# Nanobody edits at the surface of a Pseudomonas DUF4087 protein

The surface that the nanobody covers is made of strands and neighbouring loops, and it mixes charged, polar and nonpolar side chains. It belongs to a DUF4087 domain-containing protein from Pseudomonas, of which the sequence shown may be a single domain. Every structure and binding effect described here comes from prediction, not from measurement.

Target: MRLFRISGSVALLTVSLTSLANAAQPAEERLCGWYENSAPRVINLIDHEGSWKIATADGYNAPGQKPVFRSSQWIRTNGDYGYGCACVSGELDEQTHTVNAITTATARTLSACRADTTLREPSMLKGKNVVGAIVM

Starting nanobody: EVQLQESGGGLVQAGGSLRLSCAASGSISSYDSVGWYRQAPGKQREVVAVIKRGGSTYYVDSVKGRFTISRDNAKNTVYLQMNSLKPEDTAVYYCNVQTLDPGVPNEWGKGTLVTVSS

Predicted structure:
């Protein structure tokens, strides 16, 4: 009497799907526009939506490296204070319009912001000691 | 204007610890921030940890709970305690001091290499 027993063991390897393990928190966003250092410790990035705080006179200072401008990329409005064109990537607070941290920053040519008609270039007369010359 | 010198880098196994030191040639208390940055091969330099004027701290999310920044103002020294090191922490680590004045450059150290082997 021949009994054939076929023993088929199908080992199903269960692959654990481990997606989303390294999602960035919080999400990184990019702002581009006029980077203005108008006064001691006062820095804003002015994009098409408005002004984003990077540093304030009361001591707020976003961690991260700020953009480094060449002399051709910087407009002086009062001594060394002034503005340039930049992009800043990092953590943003939409509720307070604040840059919470800078991951990367890039200085740009002035023409990059001037070509964008949604941007308003900061006043060149702001903070100047100009006596009666050009007043609008 | 100060000069910065990092020390304490080296080769360490994953899960290990290192303490970085940054000795300043003068007072660092007048800067708007003091901190640590790192640059891995082929990447941009990124912020790791910062002490702001007023004493509050910032950490990038990838190091929170593992790294601790501190300073000793009497010694003009900044520290970075790095625990539970990962291969992804491999980089040159730079000490930095920043001022918010546009005509005054930030000061950087020369860097110290940290290599984390798996």
């Amino acid at each position: 009497m021949r009994l054939f027993r076929i023993s088929g063991s199908v080992a199903l390897l269960t692959v654990s799907l481990t997606s989303l393990a390294n999602a960035a928190q919080p999400a990184e966003e990019r702002l581009c526009g006029w980077y203005e250092n108008s006064a001691p410790r006062v820095i804003n990035l002015i994009d098409h939506e408005g002004s984003w705080k990077i540093a304030t006179a009361d001591g707020y200072n976003a961690p991260g490296q700020k953009p480094v401008f060449r002399s051709s990329q910087w407009i002086r409005t009062n001594g060394d204070y002034g503005y340039g064109c930049a992009c800043v990537s990092g953590e943003l607070d939409e509720q307070t319009h604040t840059v919470n941290a800078i991951t990367t920053a890039t200085a740009r040519t002035l023409s990059a912001c001037r070509a964008d008609t949604t941007l308003r270039e900061p006043s060149m007369l702001k903070g100047k000691n100009v006596v009666g010359a050009i007043v609008m | 204007e100060v000069q910065l010198q990092e020390s304490g880098g080296g080769l360490v196994q994953a899960g290990g610890s290192l303490r970085l030191s940054c000795a300043a040639s003068g007072s660092i208390s007048s800067y708007d921030s003091v901190g640590w940055y790192r640059q891995a091969p082929g990447k941009q330099r990124e912020v790791v940890a910062v002490i702001k004027r007023g004493g509050s701290t910032y950490y990038v999310d990838s190091v929170k709970g593992r790294f601790t920044i501190s300073r000793d103002n009497a010694k003009n020294t900044v520290y970075l305690q790095m625990n539970s090191l990962k291969p992804e922490d491999t980089a040159v680590y730079y000490c930095n001091v920043q001022t918010l004045d546009p005509g005054v450059p930030n000061e950087w150290g020369k860097g110290t290499l940290v290599t984390v082997s798996s």

Numbering is sequential along each chain and follows no antibody scheme. All edits are to the binder, and each variant is built on and compared with the incumbent, the best design up to that point.

## D32Y

Binder D32, in CDR1, forms a salt bridge with target R41. With tyrosine in its place, the design is predicted to bind worse. The variant has no reliable pose, but losing the negative charge opposite R41 is a plausible cause.

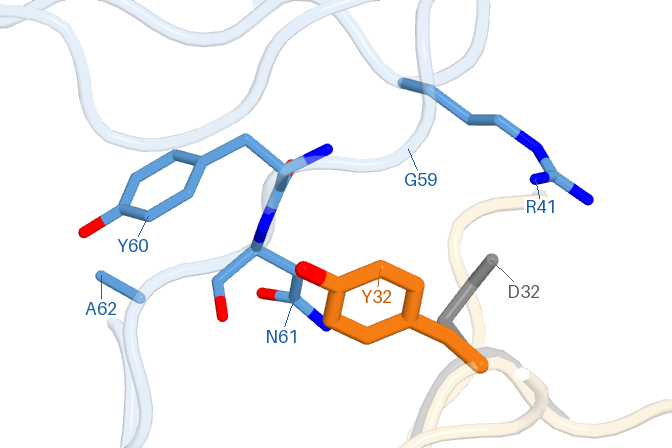
D32Y near target R41 and N61, overlaid on the earlier pose, with the old side chain gray, the new one orange and target residues blue. In every panel, a dashed line is a polar contact in that particular model; the text follows the consensus of the predictions, so the two can differ.

## N106T

Binder N106, in CDR3, makes no lasting contact with the target. The threonine variant is expected to be a stronger binder and becomes the incumbent. T106 hydrogen-bonds to target Q65, probably because its short side chain holds a hydroxyl at a suitable distance. Binder D101 also comes close to the like-charged target D80.

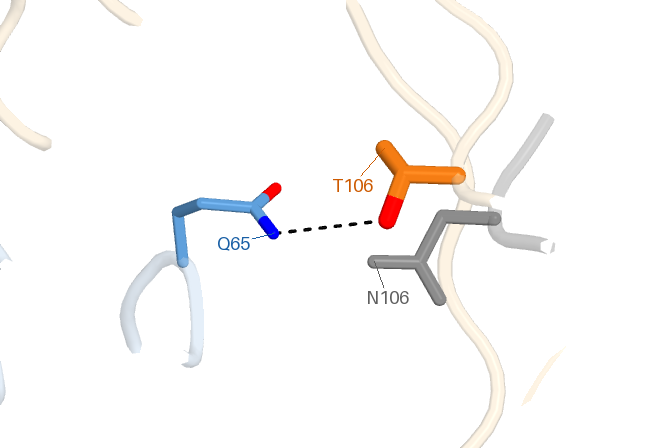
N106T beside target Q65.

## Y58W

In the incumbent, Y58 of CDR2 rests against target P63 and A101 and hydrogen-bonds to E91. Tryptophan here is expected to reduce affinity sharply. No dependable pose emerges; the larger ring, which lacks the hydroxyl, may be unable to reproduce tyrosine's fit.

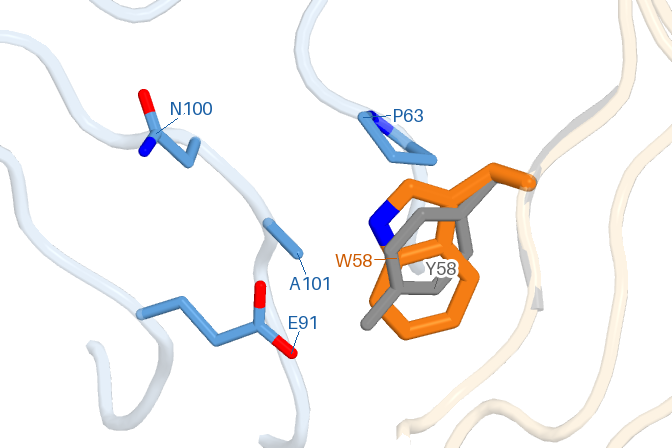
Y58W, overlaid on the earlier pose, near target P63, E91 and A101.

## D32Y + Y58L

These edits replace both the binder's salt bridge partner for target R41 and its ring against P63, A101 and E91. The variant ranks far lower. Its placement is uncertain, and although D32Y was unfavorable alone, the share due to leucine is not isolated.

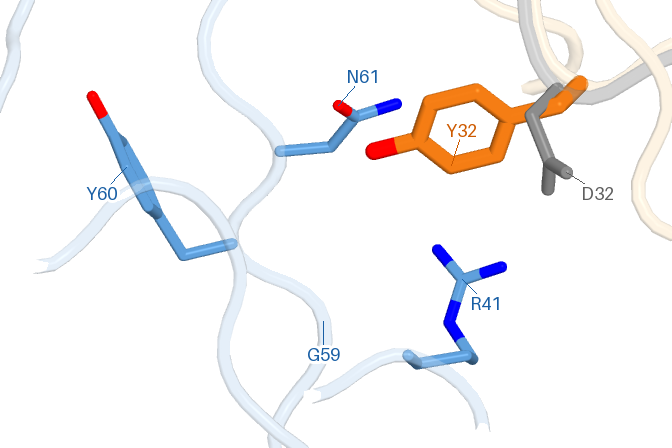
D32Y, overlaid on the earlier pose, near target R41 and N61.

## P102L

Binder P102, in CDR3, lies against target N37, D80 and Y81. With leucine, the modelled interaction gets much weaker. The complex is not predicted with confidence. Proline restricts the backbone, so the loop may lose a shape it needs.

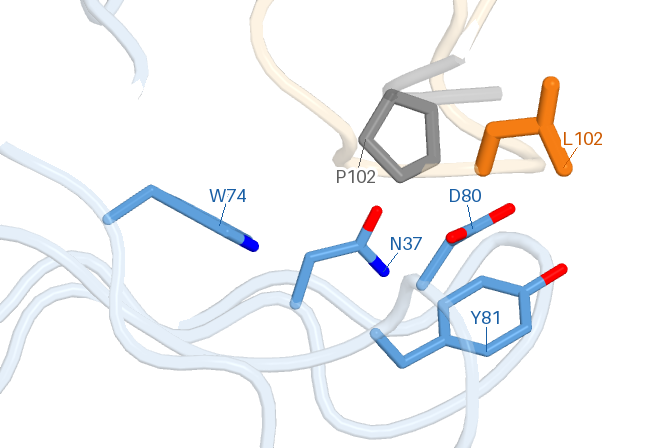
P102L among target N37, W74, D80 and Y81.

## P102A

Alanine is a smaller replacement for the same proline and its contacts with target N37, D80 and Y81. It is predicted to bind far worse. The pose is again unresolved, and similar losses with large and small side chains suggest that the proline ring itself matters.

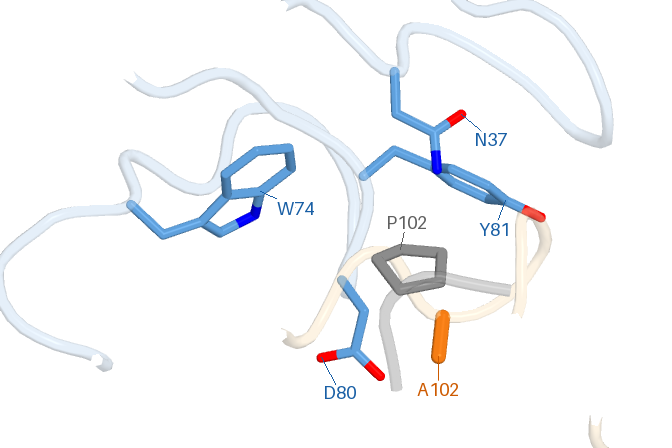
P102A among target N37, W74, D80 and Y81.

## D32V + L100F

Binder D32 pairs with target R41, while L100 in CDR3 touches R41, A55 and N61. The double variant is expected to be a much weaker binder. Without a trustworthy structure, the lost charge cannot be separated from possible crowding by phenylalanine.

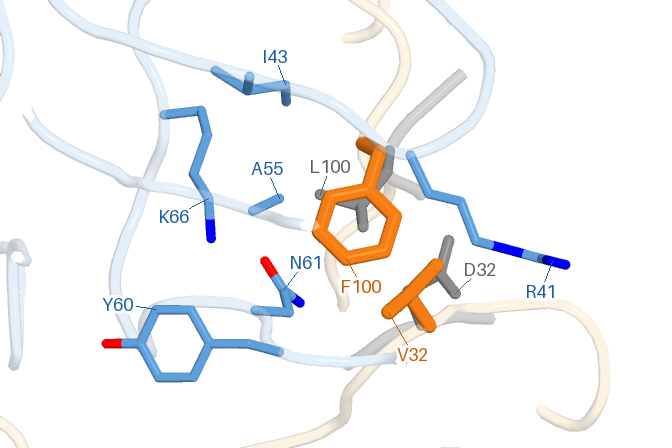
D32V + L100F with target R41, I43, A55 and N61.

## D32E + G103A

Here the binder's acid opposite target R41 is lengthened, and CDR3 G103, which only grazes target D80, gains a methyl group. The pair ranks far below the incumbent. No clear binding mode is found. Glutamate may put its charge in the wrong place, but alanine could also contribute.

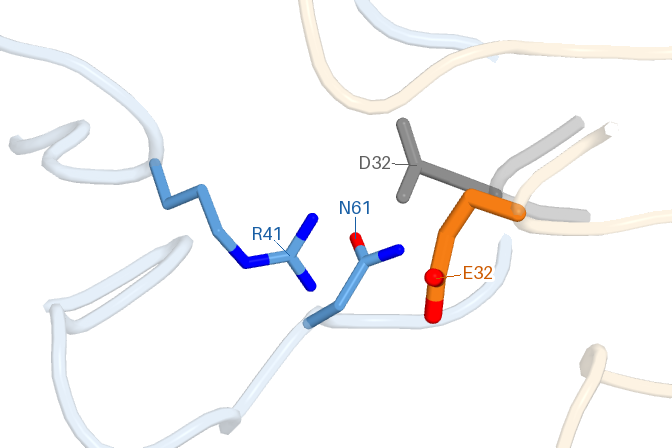
D32E, overlaid on the earlier pose, near target R41 and N61.

## Y58I

Isoleucine replaces the binder tyrosine that meets target P63, A101 and E91. The modelled interaction weakens greatly, and the pose is uncertain. Hydrophobicity alone seems insufficient, since isoleucine offers neither a flat ring nor a hydrogen bond for E91.

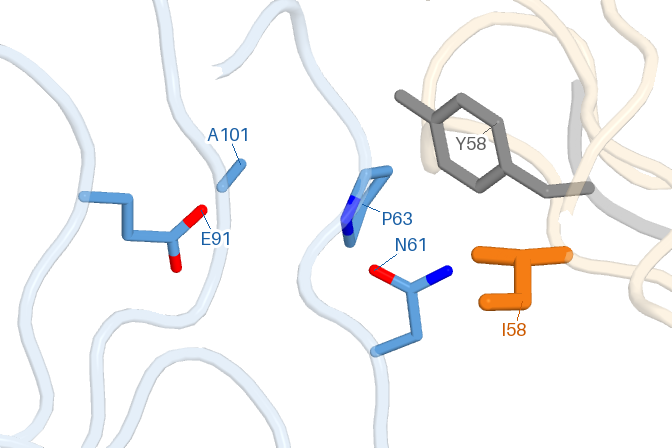
Y58I near target N61, P63, E91 and A101.

## T106S

Serine removes a methyl group from binder T106, the hydrogen-bond partner of target Q65. Predicted binding is about the same, so the incumbent stays. S106 keeps the bond, suggesting that the hydroxyl matters more than the methyl. Binder D101 no longer approaches target D80, with no evident benefit.

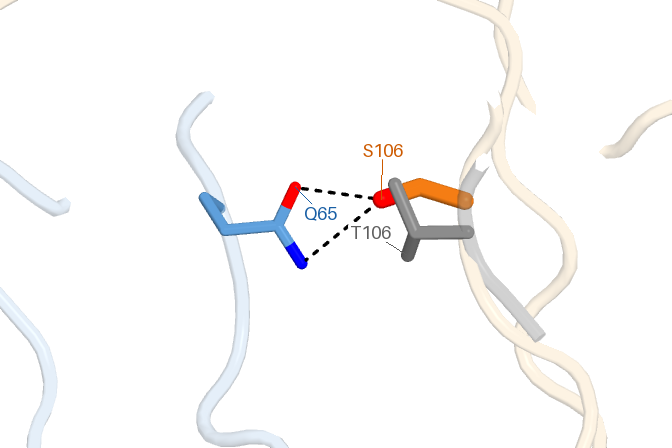
T106S beside target Q65.

## R53M + N96L

Binder R53, in CDR2, sits near the like-charged target R41, and N96, in CDR3, hydrogen-bonds to target Q65. Together the edits are expected to reduce affinity greatly. The model cannot place the variant reliably. Any relief of repulsion may be outweighed by the lost hydrogen bond, or R53 may have a role its contacts do not reveal.

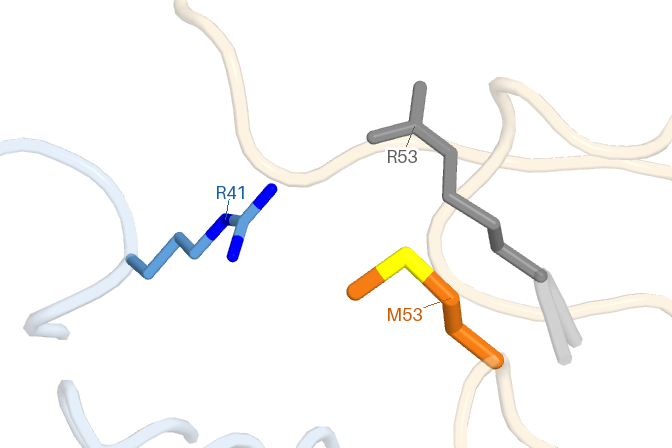
R53M near target R41.

## D32W

A bulky, neutral ring replaces the binder aspartate paired with target R41. This variant is predicted to bind much worse and has no settled pose. As with tyrosine, the likely cost is the removal of a compact acid from beside the arginine.

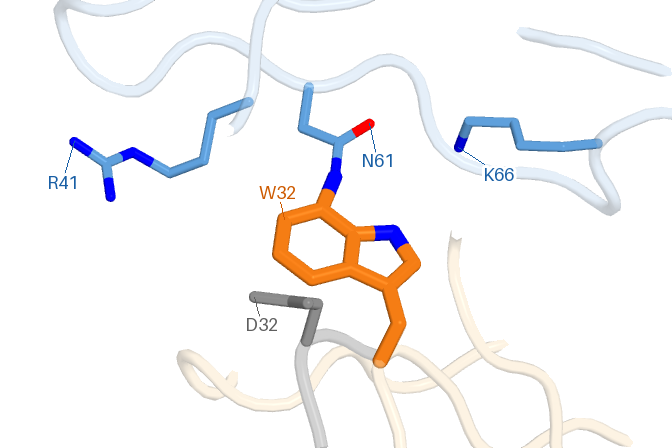
D32W near target R41, N61 and K66.

## Y58T + N96Y

Binder Y58 contacts target P63, A101 and E91, and N96 bonds to target Q65. Replacing both gives a design that ranks far lower. Its geometry is uncertain; threonine may be too short to reach E91 and tyrosine too large for position 96, but neither effect is isolated.

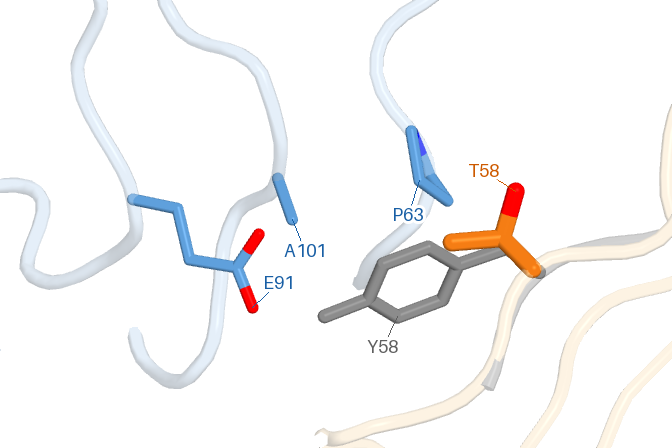
Y58T, overlaid on the earlier pose, near target P63, E91 and A101.

## G103L

Binder G103 has no side chain and only brushes target D80. Leucine is expected to enhance affinity greatly, and this variant becomes the incumbent. L103 nestles against target F69 and W74, probably burying aromatic surface that glycine leaves uncovered. The earlier G103A says little against this, because it came with D32E and a methyl has little reach.

Other contacts shift too. Binder L100 trades target N61 for I43 and K66, K52 meets N61, P102 leaves N37, and D101 is no longer close to D80.

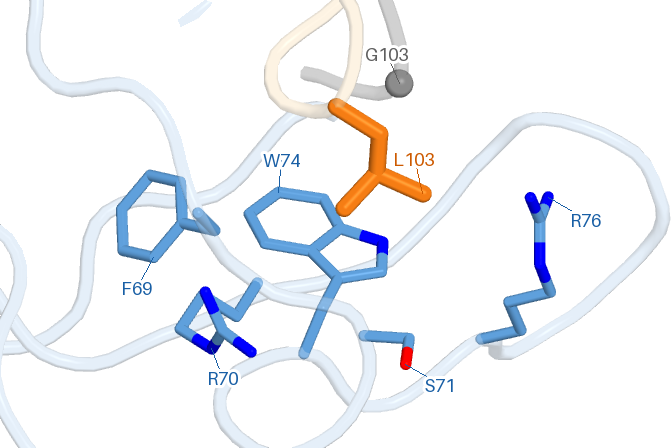
G103L near target F69, W74 and R76, with the old binder overlaid on the new pose.

## L100I

Binder L100 now lies against target R41, I43, A55 and K66. Its isomer isoleucine is predicted to bind worse. I100 keeps R41 and I43 but loses A55 and K66, so branching nearer the backbone appears to fit less well. Binder Q98 also loses its packing with target Q65, and a new hydrogen bond from binder Y37 to the Q65 backbone evidently does not compensate.

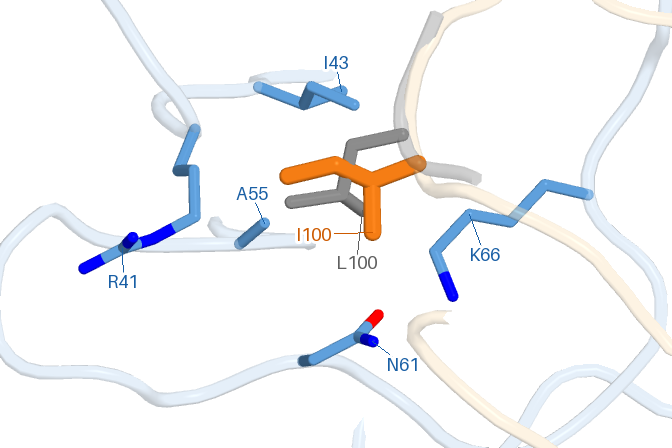
L100I among target R41, I43, A55 and K66.

## K52T + D101N

Binder K52, in CDR2, touches target N61, while D101, in CDR3, has no persistent partner at this stage. With both edits the modelled interaction gets stronger, and the pair is carried forward. T52 has only marginal contact with N61, whereas N101 hydrogen-bonds to target D80. Binder P102 regains target N37 and L103 reaches D80, although framework Q44 leaves target T104. A neutral amide should suit D80 better than another acid does, but neither edit is tested alone.

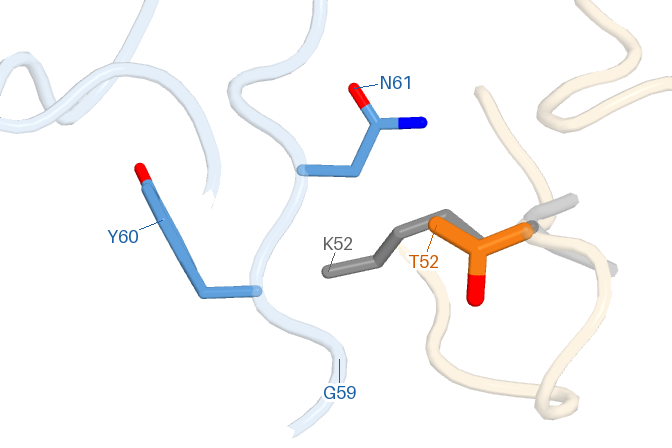
K52T near target G59, Y60 and N61.

## R53S + T106R

Binder R53 remains near target R41, and T106 both touches and hydrogen-bonds to target Q65. The variant is expected to be a far weaker binder. S53 scarcely reaches R41, while R106 keeps the Q65 interactions, adds contact with V68 and bonds to the K66 backbone. These contacts do not explain the loss, which could come from either edit.

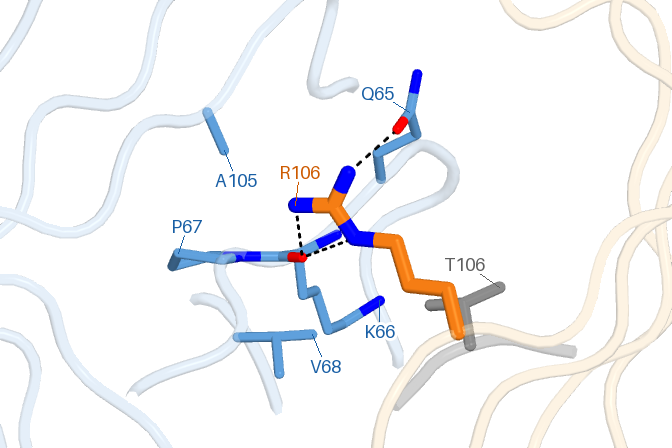
T106R with target Q65, K66 and V68.

## L100V

Valine shortens the binder leucine that contacts target R41, I43, A55 and K66. The variant ranks lower than the incumbent. V100 retains only R41, and although binder P102 picks up I43, N101 loses its bond to target D80. As with isoleucine, early branching probably leaves the site less well filled.

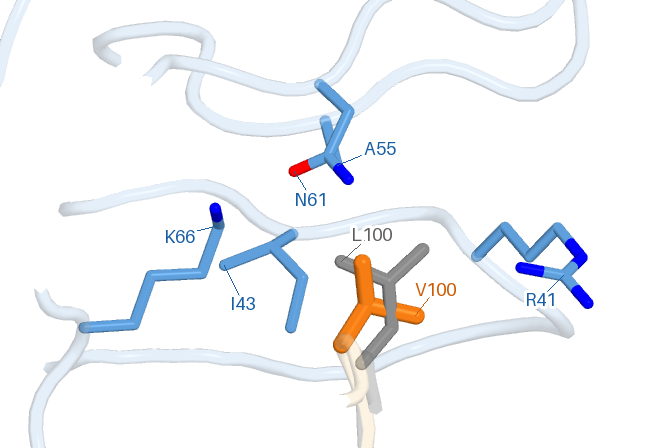
L100V among target R41, I43, A55 and K66.

## The resulting design and the target's preferences

The best design overall carries K52T + D101N + G103L + N106T. It is predicted to bind far better than the starting nanobody, and its interface is modelled with confidence.

Final nanobody: EVQLQESGGGLVQAGGSLRLSCAASGSISSYDSVGWYRQAPGKQREVVAVITRGGSTYYVDSVKGRFTISRDNAKNTVYLQMNSLKPEDTAVYYCNVQTLNPLVPTEWGKGTLVTVSS

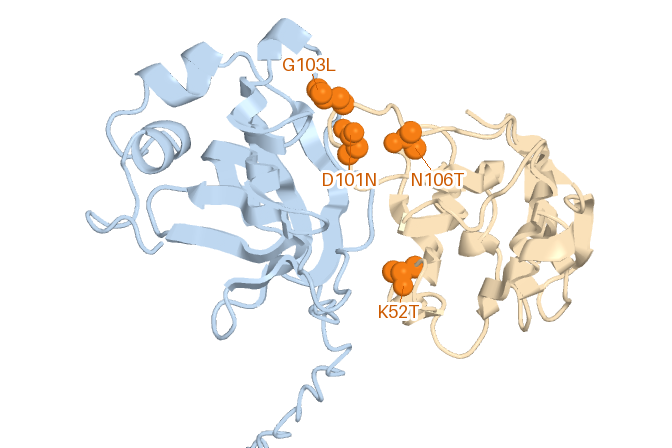
The final complex, with the target pale blue, the binder pale orange and side chains that differ from the start as orange spheres.

The predictions favor a CDR3 that fits the target's nonpolar surface closely. Leucine at binder position 103 covers target F69 and W74 and gives the clearest gain. Leucine at 100 spans R41, I43, A55 and K66 better than isoleucine or valine. Proline at 102 sits against Y35, N37, F69 and W74 and shares a backbone hydrogen bond with F69.

Around this core, the models prefer aspartate at binder 32 for target R41, tyrosine at 58 over P63 and A101, and threonine or serine at 106 for Q65. Asparagine at 101 opposite D80 is supported only together with T52. Binder Q98 bonds to the backbone of target G64 and K66, and framework Y37, V47 and W108 cover G64 and Q65, although edits do not test these residues.

The predictions argue against replacing binder D32, Y58 or P102, and against β-branched side chains at 100. Changes to R53 or N96 also call for caution, though they appear only in paired edits. Neither removing an apparent charge repulsion nor adding contacts is enough to ensure better predicted binding.